Mutating an antibody Fv against a plant SPT4 homolog

The target is the transcription elongation factor SPT4 homolog from flowering plants (Mesangiospermae): MGSAPAQIPTSFGHELRACLRCRLVKTYDQFRDAGCENCPFFKMEEDHERIVEVTTPNFNGIISVMDPSRSWAARWLRIGKFAPGCYTLAVSEPLTEEMQHVCQEERVQYVPPKRM

The starting antibody Fv is: VH: DVQLQESGPSLVKPSQTLSLTCSVTGDTSRTRSWSWIRKFPGNRLEYMGYVRYSGSTNYNPSLKSRISITRDTSKNQYYLDLNSVTTEDTATYYCANHGLRYWGQGTLVTVSA VL: DIVLTQSPATLSVTPGNSVSLSCRASQSVDKFLHWYQQKSHESPRLLIKYASERASGIPSRFRGRGRGTRFRLSINSVETEDFGMYFCQQFITILYTFGGGTKLEIK

Modelled complex:
């Protein structure tokens, strides 16, 4: 699985967000312009409400993963099948039920955050 | 490109239901949400509400007892029903995507006896 | 509801001159404010997104600035095609609201 790499955050002066499904970290503007590389079915491009719905500013820790399929850290974080990129260690909230349903319809895996 | 076109009657009598259709072409996304906006005489714009791809809706509270926004995904059409209209509902009605990037041409609806 | 107050209501300008339009929000909308142009018998056209970014195809003479509660739209060297209505719109809340508009007209 040699996926093309996701965008890397390009500016530290822009607001960072993490995808609630795959935990990819990019700026708001990057999500707005190109969406989440692992979750194209969210269709968040140019859609502020969707961006806020499927990404969060409330995340903890960032790790850069250049070869997720061969990284023990990526296996530990359950991102081994996602594109290379920057990922958060944890997000503090789950996807909404409606967006979880979208994942089911698209037949993609969603694992909610542990606890609560 | 995404294109939107409003259609429906241009004249509605008071107490009747105003019903409009928005036809969308050039968009194959199943996840977009679609909005209705109106412009009153005097150039005041009012956001009326939207329908999500799932069929769930959010309405302007000032309209919530009178408004219904629905969809028919097989026809790629979205509908506005506004019940019990008065002359105060005379406006140009627009459909748009939820982000308000793509707008229809608008249709003037006059409410008059 | 977040109230957007635009001023002036009408702005008369000779083509070639520059103008500045104001939009004030009743509470912070951060950068989540758009500007639209609407010419007679046309639908609104997105000009400035996120307070300061020109939408696709918008000439560089249009510039937006602001954050929080105070926003301005500047038009350098107004052209005859620029006359019409200008609206600001907030999208920080689900219930979007628009300003009352500024009419830009030929002097």
């Amino acid at each position: 699985m040699g996926s093309a790499p996701a965008q890397i955050p390009t500016s530290f002066g822009h607001e960072l967000r993490a995808c609630l499904r795959c935990r990819l970290v990019k700026t708001y503007d990057q999500f707005r312009d190109a969406g989440c590389e692992n979750c194209p079915f969210f269709k968040m491009e140019e859609d502020h409400e969707r961006i806020v719905e499927v990404t969060t500013p409330n995340f903890n820790g960032i790790i850069s993963v250049m070869d997720p399929s061969r990284s023990w850290a990526a296996r530990w974080l359950r991102i081994g099948k996602f594109a290379p990129g920057c990922y958060t260690l944890a997000v503090s909230e789950p996807l909404t039920e409606e967006m979880q349903h979208v994942c089911q319809e698209e037949r993609v895996q969603y694992v909610p955050p542990k606890r609560m | 490109d995404v294109q939107l076109q409003e259609s429906g009657p241009s004249l509605v009598k008071p107490s009747q239901t105003l019903s409009l259709t928005c036809s969308v072409t050039g968009d194959t996304s199943r996840t977009r949400s679609w909005s209705w906006i109106r412009k009153f005489p005097g150039n005041r714009l009012e956001y009326m509400g939207y329908v999500r791809y799932s069929g769930s809706t959010n309405y302007n509270p000032s309209l919530k007892s009178r408004i219904s926004i629905t969809r028919d995904t097989s026809k790629n059409q979205y509908y506005l029903d506004l019940n019990s209209v008065t002359t105060e509902d005379t406006a140009t009605y627009y459909c748009a995507n939820h982000g308000l990037r793509y707008w229809g041409q608008g249709t003037l609806v006059t409410v008059s006896a | 509801d977040i109230v957007l107050t635009q001023s002036p209501a009408t702005l008369s300008v000779t083509p070639g001159n520059s103008v500045s339009l104001s939009c004030r929000a009743s509470q912070s909308v951060d950068k989540f404010l758009h500007w639209y142009q609407q010419k007679s018998h046309e639908s609104p056209r997105l000009l400035i997104k996120y307070a300061s970014e020109r939408a696709s195809g918008i000439p560089s003479r249009f510039r937006g600035r602001g954050r929080g509660t105070r926003f301005r739209l500047s038009i350098n060297s107004v052209e005859t095609e620029d006359f019409g209505m200008y609206f600001c719109q907030q999208f920080i809340t689900i219930l979007y609201t628009f300003g009352g508009g500024t009419k830009l007209e030929i002097k």

The site is largely helical and rich in acidic residues. VH faces target Glu49, Glu53 and Glu98, while VL sets aromatic rings against target Tyr28, Arg32 and His48, with salt bridges to Asp29, Arg32 and Glu46 alongside. Binder residues are marked VH or VL, and numbering is sequential along each chain.

Every verdict on binding here rests on computed assessments of predicted structures, with nothing measured. Each design is made from, and compared with, the best so far, called the template.

1. What does VH Arg52Thr + VL Phe91Leu do to the starting design? VH Arg52 in CDR-H2 forms salt bridges with target Glu49, Glu53 and Glu98, and VL Phe91 in CDR-L3 rests against target His48. Predicted affinity falls. No reliable pose emerges, but losing a positive charge among glutamates and losing a ring beside histidine are both plausible costs.

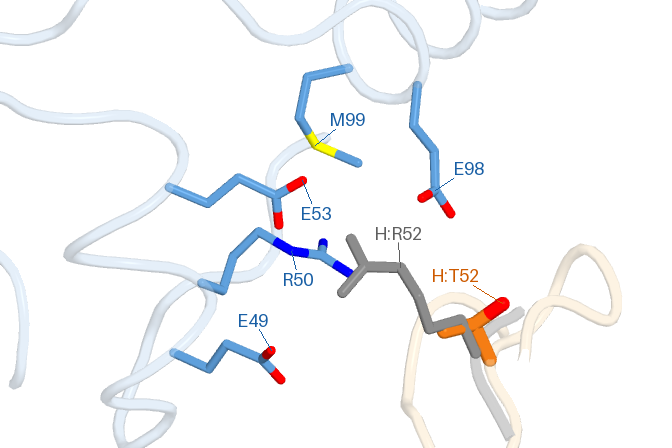
VH Arg52Thr is overlaid on the template's pose near target Glu49, Glu53 and Glu98, with the old side chain gray, the new one orange and target residues blue. These views use one predicted model apiece and draw its polar contacts as dashes; a bond that most other predictions lack is treated as absent in the text.

2. How does VH Tyr53His + VH Ser54His + VL Phe91Leu fare? In CDR-H2, VH Tyr53 grazes target Glu105 and VH Ser54 hydrogen-bonds to target Glu98, while VL Phe91 contacts target His48. The design underperforms in silico, and its placement is uncertain. VL Phe91Leu is shared with design 1, which makes it a suspect, though neither design isolates it.

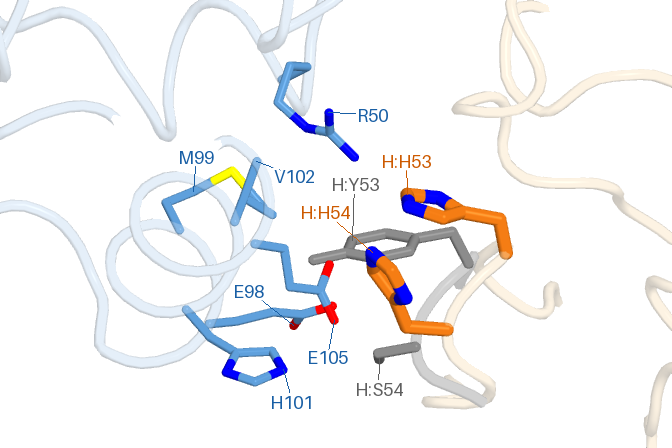
VH Tyr53His + VH Ser54His is overlaid on the template's pose near target Glu98, Val102 and Glu105.

3. What follows from VH Tyr50Met + VH Ser56Tyr, both in CDR-H2? VH Tyr50 lies against target Glu49 and hydrogen-bonds to it, whereas VH Ser56 only brushes target Glu98. By the model, this design is less likely to bind. Its contacts cannot be read with confidence. Methionine has no hydroxyl to offer the carboxylate, which may matter, as may the added bulk at VH 56.

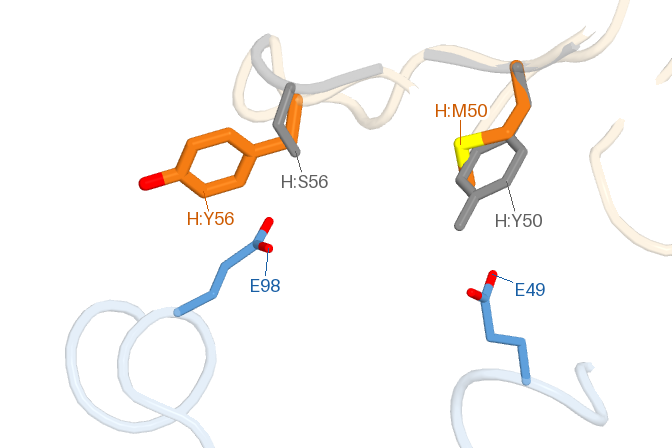
VH Tyr50Met + VH Ser56Tyr is overlaid on the template's pose beside target Glu49 and Glu98.

4. What is the effect of VL Lys31Arg? This CDR-L1 lysine forms a salt bridge with target Asp29. The predicted effect is positive, and the design becomes the template. The arginine keeps that bridge but sits near the like charge of target Arg32, and VH His98 loses its packing against target Glu49. These contacts do not explain the gain.

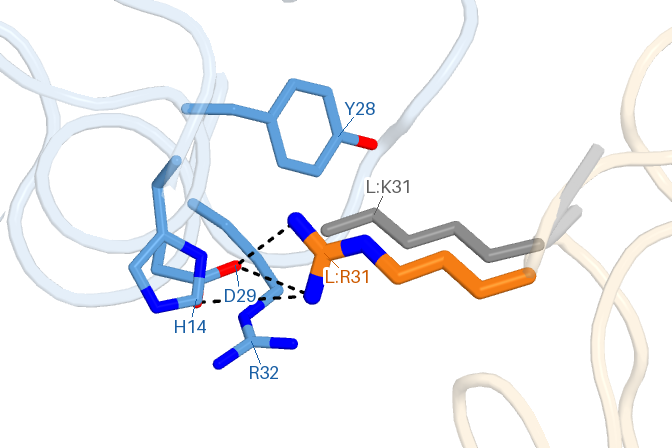
VL Lys31Arg is shown with target His14, Tyr28, Asp29 and Arg32.

5. How does VH Tyr53Ile + VL Arg31Gly + VL Ile94Leu compare with the new template? VH Tyr53 now leans on target Val102, VL Arg31 pairs with target Asp29, and VL Ile94 in CDR-L3 skims target Glu49. Predicted affinity falls sharply, and no dependable pose is found. Glycine cannot make the salt bridge and may loosen CDR-L1, although the other mutations could contribute.

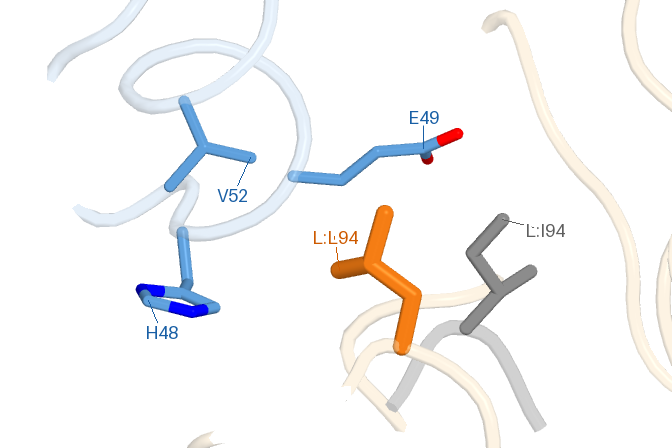
VL Ile94Leu is shown with target His48, Glu49 and Val52.

6. What happens with VH Ser29Tyr + VL Tyr50Phe + VL Phe91Tyr? VH Ser29 in CDR-H1 just reaches target Lys43, and VL Phe91 meets target His48. VL Tyr50 in CDR-L2 lies against target Tyr28 and Arg32, hydrogen-bonding to the former. The design is expected to be a much weaker binder. With the pose unresolved, the cause could be the hydroxyl removed at VL 50, the one added at VL 91, or the bulk at VH 29.

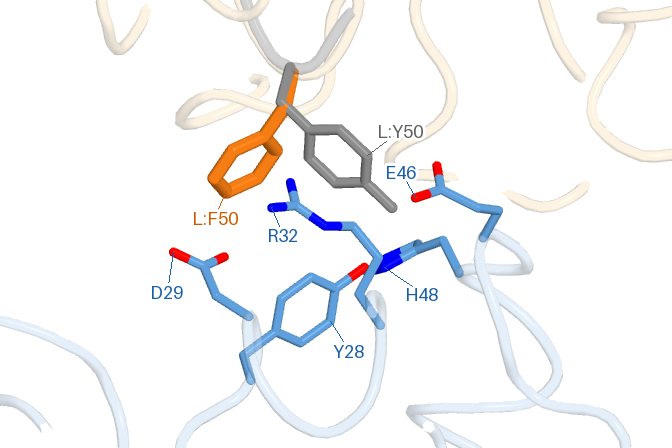
VL Tyr50Phe is overlaid on the template's pose near target Tyr28, Arg32 and Glu46.

7. Where does VH Ser54Gly + VL Phe32Tyr + VL Phe91Trp lead? VH Ser54 hydrogen-bonds to target Glu98, VL Phe32 in CDR-L1 covers target Tyr28 and His48, and VL Phe91 also touches that histidine. This design underperforms in silico by a wide margin and cannot be placed reliably. Both VL positions stay aromatic, so perhaps the space around target His48 is tight, though the missing serine hydroxyl may also count.

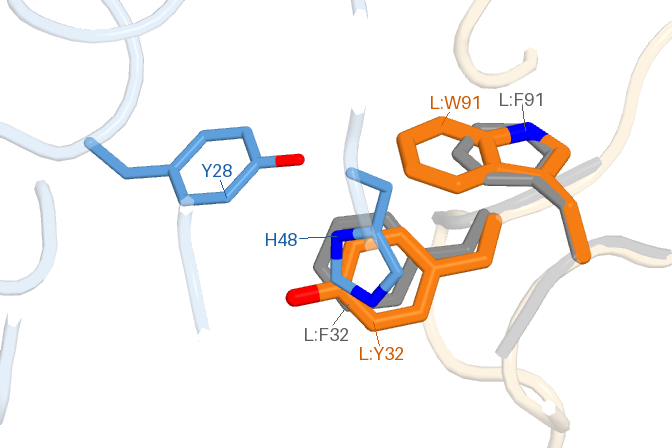
VL Phe32Tyr + VL Phe91Trp is overlaid on the template's pose beside target Tyr28 and His48.

8. What does the model make of VL Arg31Asp + VL Phe32Gln + VL Tyr50Trp? VL Arg31 bridges to target Asp29, while VL Phe32 and VL Tyr50 together cover target Tyr28, Arg32 and His48. The predicted effect is strongly negative, with no trustworthy pose. An aspartate would probably repel target Asp29, and changing both rings may disrupt the packing around target Tyr28.

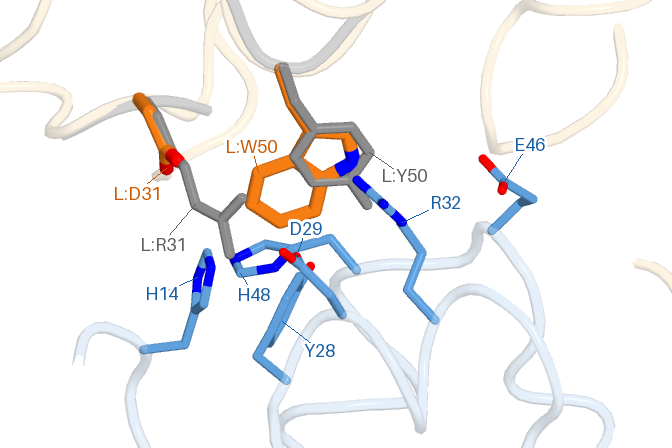
VL Arg31Asp + VL Tyr50Trp is overlaid on the template's pose near target Tyr28, Asp29 and Arg32.

9. What does VL Tyr50Gly do alone? The tyrosine hydrogen-bonds to target Tyr28 and presses against both it and target Arg32. By the model, binding becomes far less likely, and the pose is uncertain. This single mutation ties the loss to VL 50, probably because glycine supplies neither ring nor hydroxyl and makes the loop more flexible.

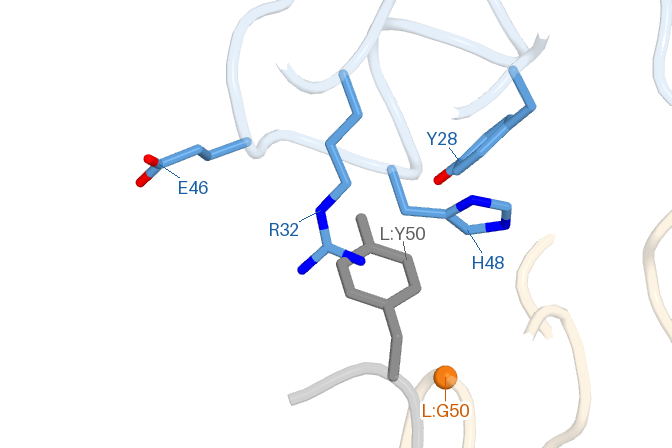
VL Tyr50Gly is shown with target Tyr28, Arg32, Glu46 and His48.

10. How does VH Arg32Asp + VH Ser56Arg + VH His98Ile perform? VH Arg32 in CDR-H1 has no consistent target contact, VH Ser56 brushes target Glu98, and VH His98 in CDR-H3 hydrogen-bonds to target Glu49. The design outperforms the template in silico and replaces it. VH Arg56 lies along target Glu98 and forms a salt bridge with it, VH Ile98 rests on target Glu49, and VL Phe91 gains a backbone hydrogen bond to target His48. The new charge pair is a plausible reason, but no mutation is isolated.

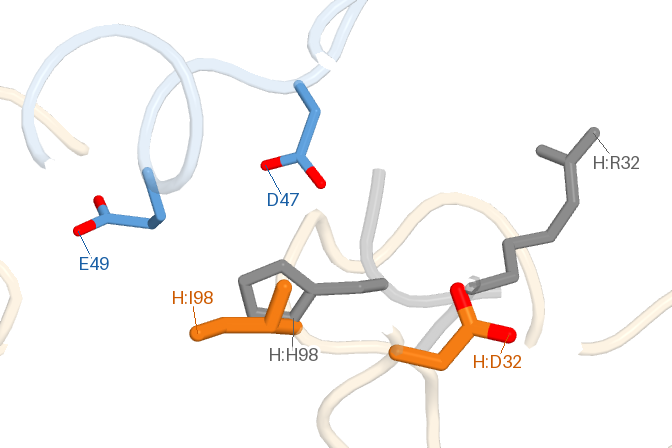
VH Arg32Asp + VH His98Ile is shown with target Asp47 and Glu49.

11. What comes of VL Ile94Pro + VL Tyr96Lys in CDR-L3? In the current template both residues lie against target Glu49, and the tyrosine also hydrogen-bonds to it. Predicted affinity rises, so both mutations are carried forward. VL Pro94 keeps the packing, while VL Lys96 has no stable partner on the target. VH Arg30 gains a salt bridge with target Glu45, VH Arg52 trades target Glu53 for Asp47, and some VH packing is lost. A stiffer loop or extra positive charge facing an acidic site may help, though the mixed contact changes leave this open.

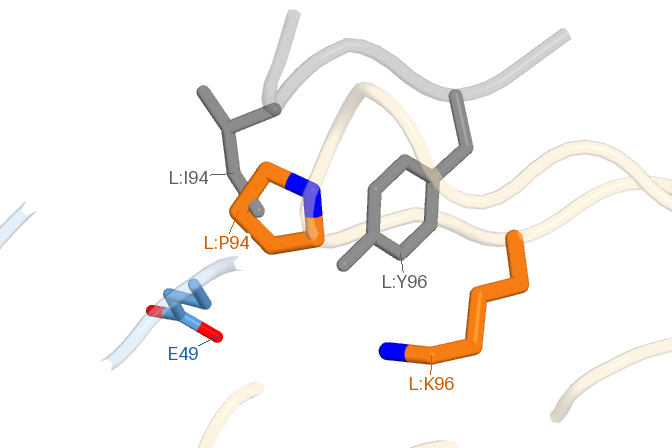
VL Ile94Pro + VL Tyr96Lys is shown with target Glu49.

12. How does VL Tyr50Gln + VL Pro94Tyr turn out? VL Tyr50 contacts target Tyr28 and Arg32, and VL Pro94 contacts target Glu49. A much weaker binder is expected, and the model settles on no clear pose. Glutamine lacks tyrosine's broad, flat face, so lost packing would agree with design 9, but the bulk at VL 94 may share responsibility.

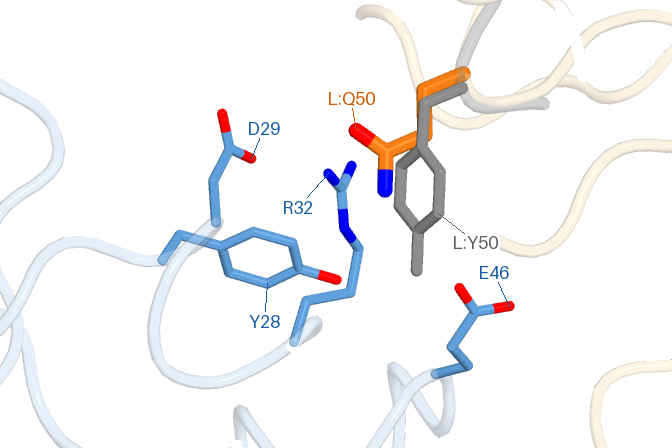
VL Tyr50Gln is overlaid on the template's pose near target Tyr28, Asp29, Arg32 and Glu46.

13. What results from VH Ser29Asn + VH Gly99Arg + VL Phe32Arg? VH Ser29 grazes target Lys43, VH Gly99 in CDR-H3 grazes target Glu46, and VL Phe32 covers target Tyr28 and His48. Predicted affinity falls steeply. The pose shifts, with VH Asn29 hydrogen-bonding to target Glu106 and VH Arg99 to the backbone of target Lys43 and Glu45. VL Arg32 sits against the like-charged target Arg32, and VH Arg56 loses its bridge to target Glu98. Repulsion and the lost contacts probably outweigh the new bonds.

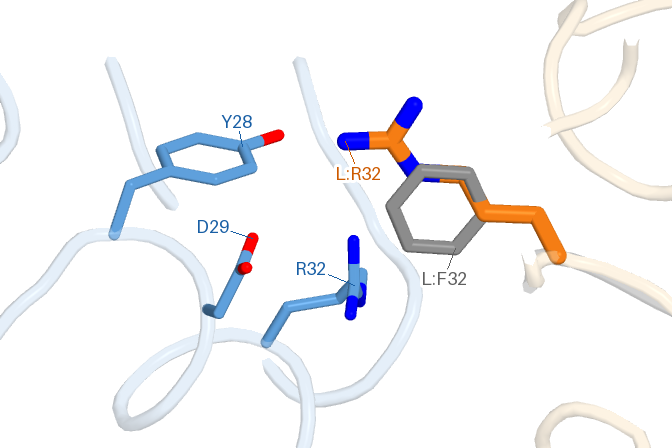
VL Phe32Arg is shown near target Tyr28, Asp29 and Arg32, with the template overlaid on the new pose.

14. What does the reversion VL Arg31Lys do in this template? The arginine now forms salt bridges with target Glu15 and Asp29. Predicted affinity is about unchanged, and the template keeps arginine. Lysine retains only the bridge to target Asp29, which suggests that either positive residue serves in this background, despite the difference in design 4.

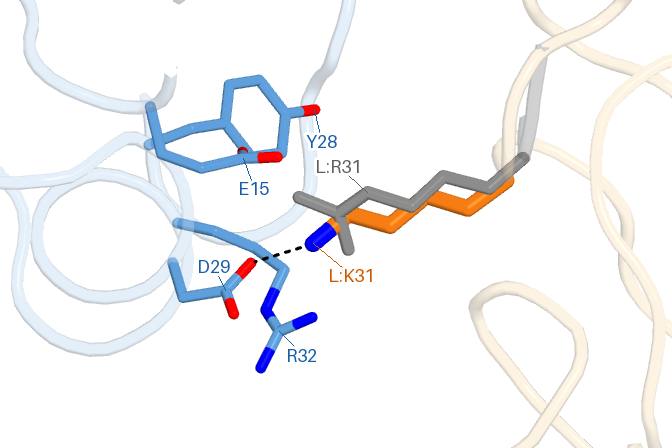
VL Arg31Lys is shown with target Glu15, Tyr28, Asp29 and Arg32.

15. How does VH Arg30Lys + VH Tyr53Leu compare? VH Arg30 in CDR-H1 pairs with target Glu45, while VH Tyr53 has no persistent target contact here. By the model, the design is more likely to bind, and it becomes the template. VH Lys30 keeps the salt bridge, VH Leu53 lightly touches target Lys43, and VH Asp32 gains a bridge to target Arg50. The benefit may therefore be indirect, through a small adjustment of the loops.

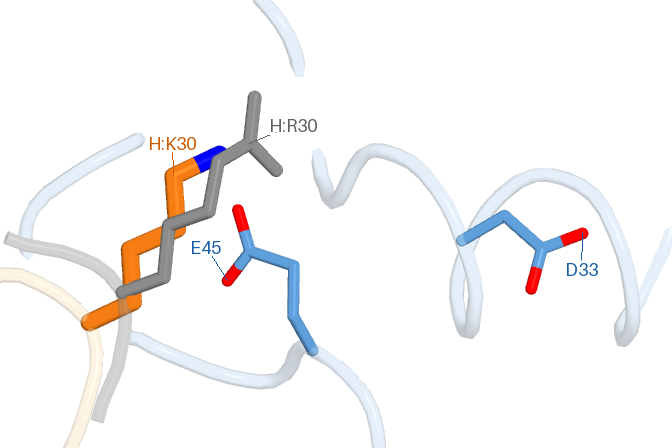
VH Arg30Lys is shown with target Asp33 and Glu45.

The best design overall is design 15: VH: DVQLQESGPSLVKPSQTLSLTCSVTGDTSKTDSWSWIRKFPGNRLEYMGYVRLSGRTNYNPSLKSRISITRDTSKNQYYLDLNSVTTEDTATYYCANIGLRYWGQGTLVTVSA VL: DIVLTQSPATLSVTPGNSVSLSCRASQSVDRFLHWYQQKSHESPRLLIKYASERASGIPSRFRGRGRGTRFRLSINSVETEDFGMYFCQQFITPLKTFGGGTKLEIK

It carries VH Arg30Lys + Arg32Asp + Tyr53Leu + Ser56Arg + His98Ile and VL Lys31Arg + Ile94Pro + Tyr96Lys. It far outperforms the starting design in silico, although its interface is predicted with only moderate confidence.

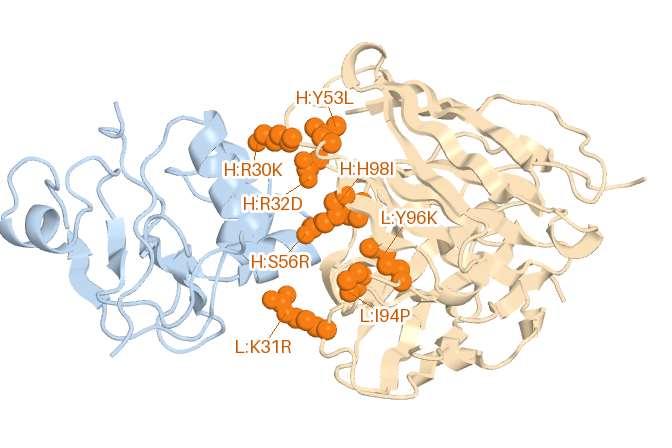
The final complex is shown with the target pale blue, the binder pale orange and the side chains that differ from the start as orange spheres.

For this target, the predictions favor an aromatic VL patch combined with well-placed positive charges. VL Phe32, Tyr50 and Phe91 cover target Tyr28, Arg32 and His48. Every design that alters one of these rings underperforms in silico, even with another aromatic residue, though only VL 50 is tested alone.

The favored design places lysine or arginine opposite the target's acids: VH 30 at Glu45, VH 52 at Asp47 and Glu49, VH 56 at Glu53 and Glu98, VL 31 at Glu15 and Asp29, and framework positions VL 49 and VL 67 at Glu46 and Glu15, respectively. Acidic VH Asp32 and VL Glu53 answer target Arg50 and Arg32. VH Tyr50 offers target Glu49 a ring and a hydroxyl, while nonpolar VL Pro94 and VH Ile98 rest against target Glu49 and Asp47.

The predictions argue against resizing or replacing the VL rings and, less certainly, against replacing VH Tyr50 or removing the positive charge at VH 52 or VL 31. They favor keeping that core and varying the loop positions around it.